# Side-chain changes in a minibinder for an HD domain-containing protein

The surface covered by the binder, on an HD domain-containing protein from Gammaproteobacteria, combines exposed hydrophobic side chains with several lysines. The binder was a three-helix protein of 75 residues. All structures and binding outcomes described here were computed rather than measured.

Target sequence: MVAQCSPAFLLNHCLRSYAFGLAMSHKVKTTIDKEVYFLGAIMHDLGLTKTYDIGGTFELDGAQAARSFCIDRNISPEKADLIHEMVAHHNSVGIAHKKDSEISLLHFAAGLDVAGFWLNDINPKTLSEVIDNFPRLDFKEGMKQLLNEQIKRKPMSYMKPFIKLGFLKKIDTTPF

Starting binder: PSEAEREIDEAVDEVMEFFSLLEGIPLEELINFAETYLEEVEEELEEVEDDSEEAIYARFWIRVLRRVIKILKAQ

Modelled complex:
Amino acid sequence: MVAQCSPAFLLNHCLRSYAFGLAMSHKVKTTIDKEVYFLGAIMHDLGLTKTYDIGGTFELDGAQAARSFCIDRNISPEKADLIHEMVAHHNSVGIAHKKDSEISLLHFAAGLDVAGFWLNDINPKTLSEVIDNFPRLDFKEGMKQLLNEQIKRKPMSYMKPFIKLGFLKKIDTTPF
Amino acid sequence: PSEAEREIDEAVDEVMEFFSLLEGIPLEELINFAETYLEEVEEELEEVEDDSEEAIYARFWIRVLRRVIKILKAQ
Repeated sequence: MVAQCSPAFLLNHCLRSYAFGLAMSHKVKTTIDKEVYFLGAIMHDLGLTKTYDIGGTFELDGAQAARSFCIDRNISPEKADLIHEMVAHHNSVGIAHKKDSEISLLHFAAGLDVAGFWLNDINPKTLSEVIDNFPRLDFKEGMKQLLNEQIKRKPMSYMKPFIKLGFLKKIDTTPF
Repeated sequence: PSEAEREIDEAVDEVMEFFSLLEGIPLEELINFAETYLEEVEEELEEVEDDSEEAIYARFWIRVLRRVIKILKAQ
């Protein structure tokens, strides 16, 4: 599913978000459910793919796709709802860190991978190993292109203000 | 405070939290991002219907951005 509709740099980003979340687990107060976290991490950017872009904000488009996949696979409604919230809030700066541990951990891990946020909260050797296992490829240019295309077609999207307020600069200056 | 004022306060807080994550970017550059985006939103507002969803969105962000700029320049 994800591998079939995602460019390689985007799939690898989702895999790094899983690995970084495990490495950053000290930032959250409770033990996470690894099945929930894996599913949320691997699916969190489905809304950036043509297959699952239904014209909403990509966070919500992806959340809907992820929940539907979980329900179709007989994952409990409670887990499916949590995965929905993980994907919906993964970019919710100032909010996600106050939510369930799985939600906040994906926010931290994805933010680290995309823009180098919270870089001091991960061991540098671990950072290098994760990148070696799941190379970034053309991530910086590929992600910037996807984000710019989203706000061009969806001028009221959630991420548009942040993209305009320096997010792309931060992606470029991330030291990995 | 009204619901609209609460929503603006929350958005200002979100932008300021976001800026705190932009470590290494100088304050002057953050102000430039905010001023540039404010100009863009003001131009977009002129091109849409007064009662459209786009106009409501633009007016909201104009108010948010003006407050963000004021806060940044007070630093």

Initially, the binder's first helix lay against target Val93, Phe117, Trp118, Phe162, Leu165 and Phe167. Its second also met Leu165 and paired glutamates with target Lys160, Lys164 and Lys169, while its third reached Met156, Pro161 and Leu165. Each variant was built on the current lead, the best design up to that point. All mutations refer to the binder.

## 1. L30F and F33Y

In helix 2, Leu30 had no steady target contact, while Phe33 touched target Leu165, Gly166 and Lys169. The pair seemed, by prediction, to favor binding, and this variant became the current lead. Phe30 reached Leu165, and Tyr33 kept Leu165 and Gly166. The added ring may have covered the leucine better, although binder Phe19 and Tyr37 lost touch with it.

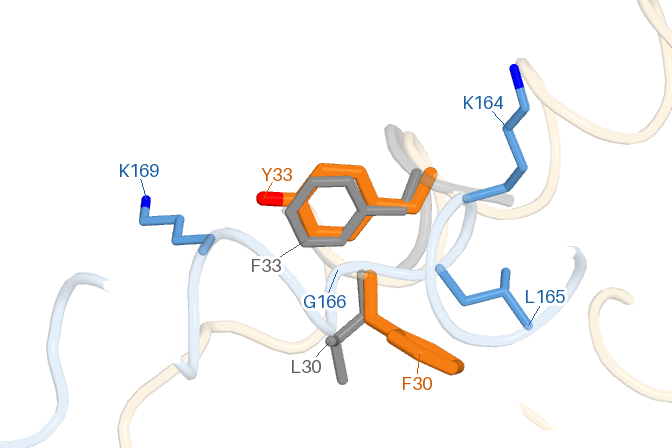
F33Y and L30F beside target Leu165, Gly166 and Lys169, with old side chains gray, new ones orange and target residues blue. Throughout, dashed lines are the polar contacts of just the one model drawn; the description keeps to bonds found in a majority of the models.

## 2. V15M and Y33L

Val15 in helix 1 touched target Leu165, and Tyr33 covered Leu165 and Gly166. With these mutations, the binder was predicted to grip worse. Met15 added target Phe162, but Leu33 lost Gly166, and binder Leu22 lost target Phe117. A flat ring may suit the exposed backbone at a glycine better than a branched chain does.

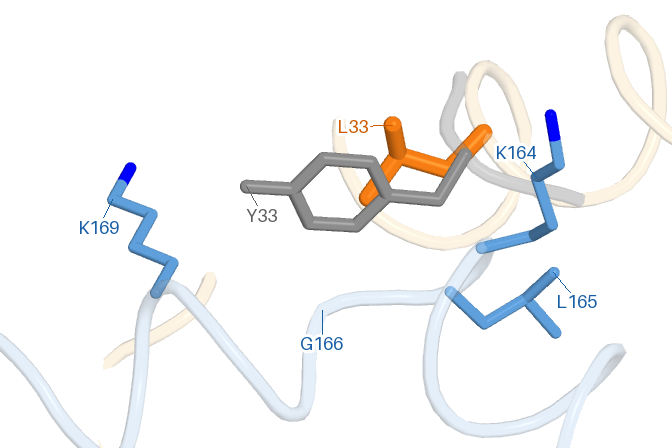
Y33L near target Leu165 and Gly166.

## 3. I25M and K70R

Neither Ile25, in the first loop, nor Lys70, in helix 3, had a steady target contact in the current lead. The variant was expected to bind more strongly, and both mutations were carried forward. Neither new residue engaged the target, so the contacts did not explain the gain.

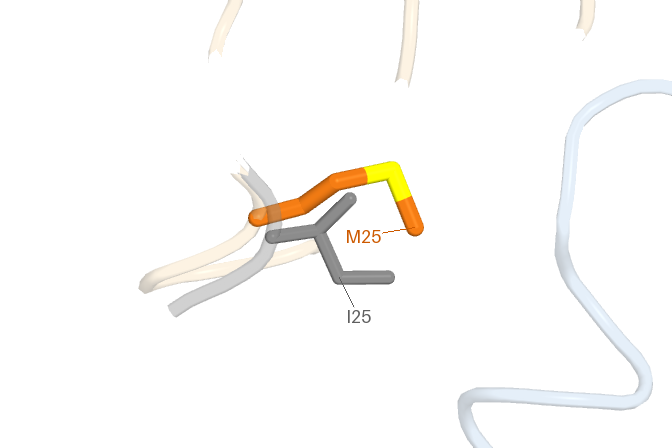
I25M, with no target residue close enough to be drawn.

## 4. L21F and L65W

Leu21 in helix 1 rested against target Phe117 and Trp118, and Leu65 in helix 3 grazed Leu165. Here the mutations sharply lowered predicted binding. The binder adopted a different pose, with Phe21 touching only Phe117 and Trp65 meeting target Pro161 and Phe162. One or both larger rings may not have fitted the original arrangement.

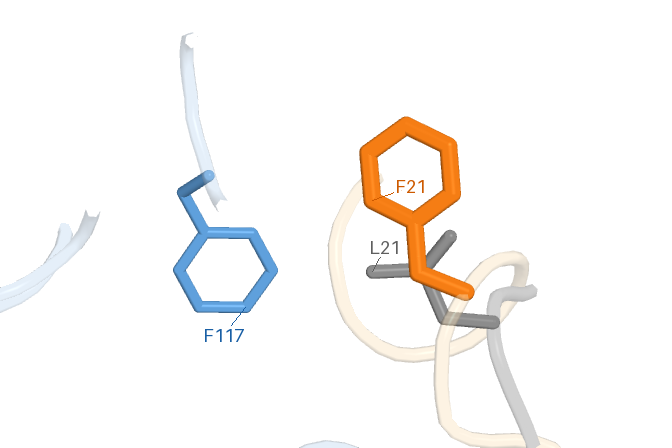
L21F near target Phe117, with the old binder laid onto the new pose.

## 5. L22W and A34M

Leu22 in the loop touched target Phe117 and Lys170, while Ala34 in helix 2 only brushed Leu165. Relative to the current lead, the modelled interaction became much weaker. Met34 reached Leu165, but Trp22 left Phe117 to lie along Gly166, Lys169 and Lys170. Binder Glu44 also lost its salt bridge to target Lys160, suggesting that the added bulk disturbed distant contacts.

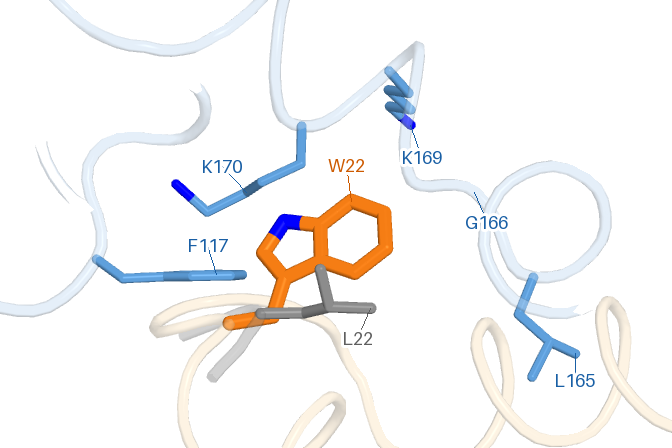
L22W among target Phe117, Gly166, Lys169 and Lys170.

## 6. V15K and L22Y

Val15 contacted target Leu165, and Leu22 spanned Phe117 and Lys170. In the current lead, these mutations appeared highly unfavorable to predicted binding. Tyr22 hydrogen-bonded to the Lys170 backbone but lost Phe117. Lys15 lay against target Pro161, Phe162 and Leu165, where sheltering a charge from water was probably costly.

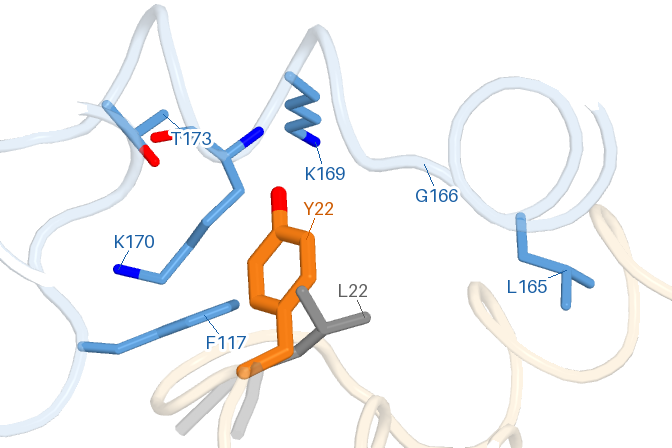
L22Y near target Phe117 and Lys170.

## 7. L21P, L22W, E29D and Y37E

Leu21 and Leu22 shared target Phe117. In helix 2, Glu29 formed a salt bridge with target Lys169, and Tyr37 touched Pro161 and Lys164. So altered, the binder gripped far worse in the prediction. It could not be placed reliably, leaving the new contacts unknown. Proline may have disrupted helix 1, but no single mutation could be blamed.

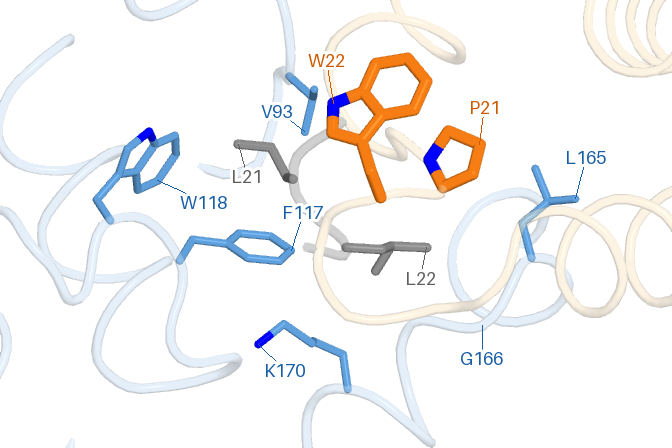
L22W and L21P near target Phe117, Trp118 and Lys170, with the variant laid onto the earlier design's pose.

## 8. E29L and A34N

Glu29 paired with target Lys169, and Ala34 lay at the edge of Leu165. Much weaker binding was expected of this variant than of the current lead. Its position on the target was again uncertain. Leucine cannot form the salt bridge, and asparagine is polar and less suited to helices than alanine, so either could have contributed.

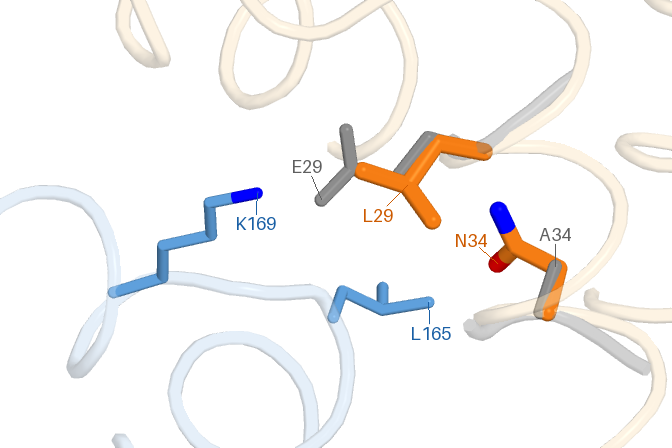
E29L and A34N near target Leu165 and Lys169, with the variant laid onto the earlier design's pose.

## 9. F18L, F30L, E53H and E54R

Phe18 in helix 1 nestled among target Phe162, Leu165 and Phe167, and Phe30 touched Leu165. In helix 3, Glu53 contacted target Met156, which Glu54 only skimmed. Here predicted binding fell. His53 retained Met156 and Arg54 reached Pro155, but Leu18 kept only Phe162 and Leu30 lost steady contact. Reduced hydrophobic cover was the likeliest cause.

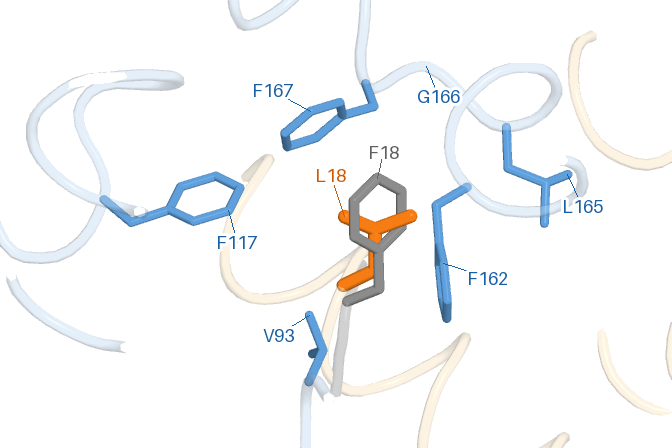
F18L beside target Phe162, Leu165 and Phe167.

## 10. L21R and Y57W

Leu21 touched target Phe117 and Trp118, and Tyr57 in helix 3 touched Met156. Compared with the current lead, these mutations weakened the computed interaction. Yet Arg21 kept both aromatic partners and hydrogen-bonded to target His107, while Trp57 added Pro161. The contacts did not explain the loss, though a charge beside the aromatic pair may have been costly.

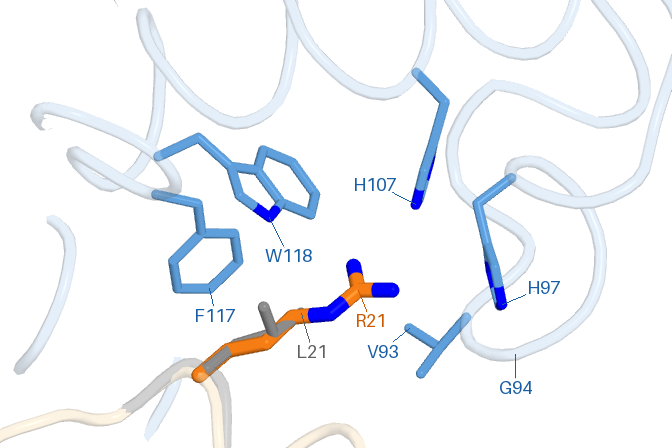
L21R near target His107, Phe117 and Trp118.

## 11. L21Y and Y37W

Leu21 lay on target Phe117 and Trp118, and Tyr37 on Pro161 and Lys164. The model suggested that this pair was strongly unfavorable to binding. Both new rings kept those partners, and Trp37 added Leu165, but binder Glu44 again lost target Lys160. Larger side chains may have strained the fit.

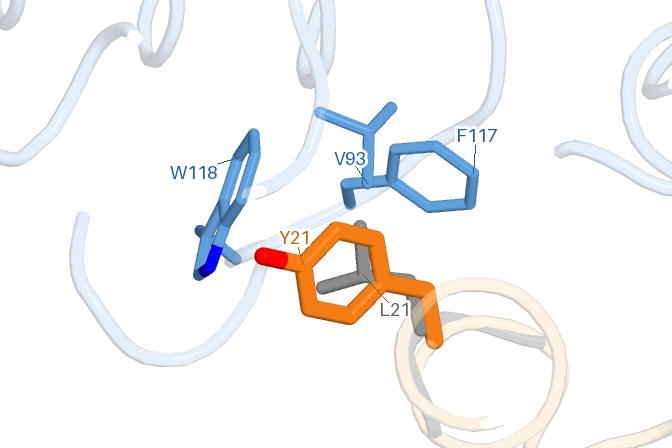
L21Y beside target Phe117 and Trp118.

## 12. F30L, Y33F, A55G and Y57W

Phe30 and Tyr33 shared target Leu165. In helix 3, Ala55 had no steady target contact and Tyr57 met Met156. With these mutations, the predicted grip loosened. Phe33 regained target Lys169 and Trp57 added Pro161, but Leu30 lost Leu165. That loss fitted a preference for phenylalanine at position 30, although glycine may also have destabilized helix 3.

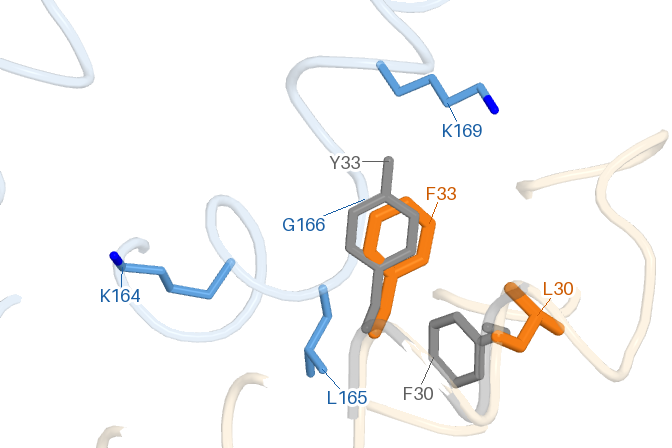
Y33F and F30L near target Leu165, Gly166 and Lys169.

## 13. E10A, E14M, E39A and E54L

Glu10 in helix 1 and Glu39 in helix 2 had no steady target contacts, while Glu14 touched target Ile95 and Glu54 grazed Met156. This variant was predicted to bind more strongly and became the current lead. Met14 met target Val93 and Phe162, Leu54 met Pro155 and Met156, and neither alanine made steady contact. Nonpolar side chains probably suited these hydrophobic margins better than carboxylates, though no mutation was tested alone.

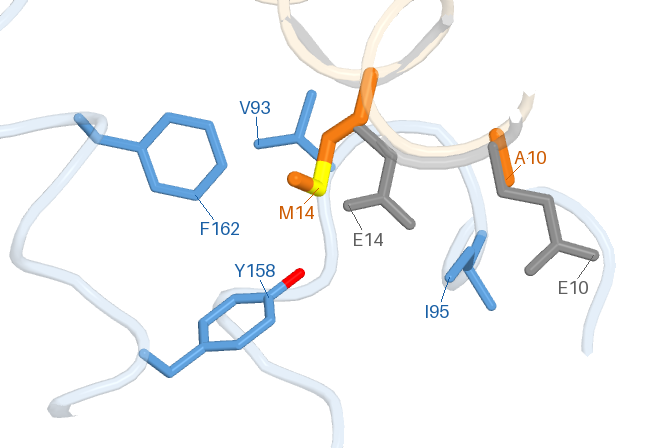
E14M and E10A, with target Val93, Ile95 and Phe162.

## 14. F18L, E29K, A34L and E40K

Phe18 contacted target Phe162, Leu165 and Phe167, and Ala34 brushed Leu165. Glu29 and Glu40 formed salt bridges with target Lys169 and Lys164, respectively. Here computed binding dropped steeply. In a different pose, Leu18 met target Val93 and Phe117, Leu34 met Pro161, Lys40 met Pro155, and Lys29 had no steady partner. Repulsion from the target's lysines plausibly compounded the loss of the ring.

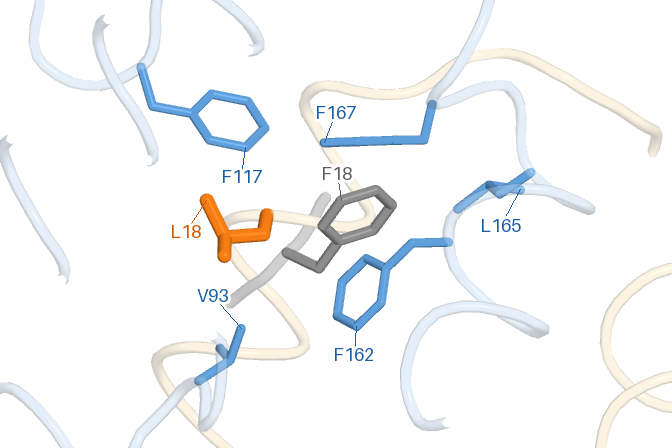
F18L with target Val93, Phe117, Phe162, Leu165 and Phe167.

## 15. L22E, Y33V, W61L and L65I

Leu22 touched target Phe117 and Lys170, and Tyr33 covered Leu165 and Gly166. In helix 3, Trp61 rested on target Pro161 and Leu65 grazed Leu165. Relative to the current lead, the predicted interaction was far weaker. The pose changed: Glu22 had no steady contact, Val33 met Lys164 and Leu165, Leu61 met Phe162, and Ile65 met Pro161. Removing two rings and making position 22 charged probably left too little hydrophobic surface to hold the original orientation.

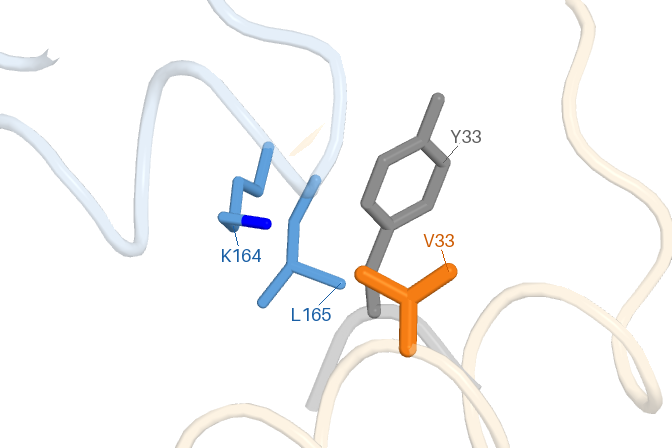
Y33V near target Lys164 and Leu165, with the old binder laid onto the new pose.

## The final design and the target's preferences

Variant 13 was the best overall, carrying E10A, E14M, I25M, L30F, F33Y, E39A, E54L and K70R. Its interface was modelled with confidence, and its predicted binding far exceeded that of the starting binder.

Final binder: PSEAEREIDAAVDMVMEFFSLLEGMPLEEFINYAETYLAEVEEELEEVEDDSELAIYARFWIRVLRRVIRILKAQ

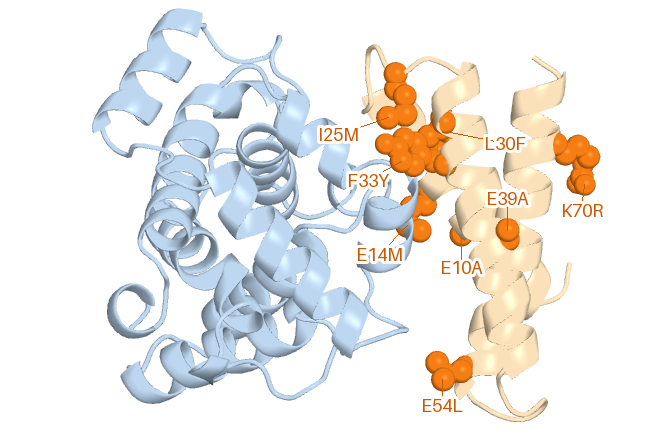
The final complex, with the target pale blue, the binder pale orange and side chains that differ from the start as orange spheres.

Because mutations always came in groups, preferences at single positions remained inferences. The predictions favored a hydrophobic enclosure of target Leu165, formed by binder Val15 and the rings of Phe18, Phe30 and Tyr33, with Tyr37 and Trp61 over target Pro161. They favored leucines at binder positions 21 and 22 beside target Phe117, and nonpolar residues at the margins: Met14 against target Val93 and Phe162, and Leu54 against Pro155 and Met156. Binder Glu29, Glu40 and Glu44 supplied the negative charges that complemented target Lys169, Lys164 and Lys160.

The predictions disfavored variants with aromatic or charged residues at positions 21 and 22, smaller side chains at 18, 30 and 33, larger ones at 15 and 34, or lysines facing the target's own. Added contacts, even hydrogen bonds, did not by themselves bring better predicted binding.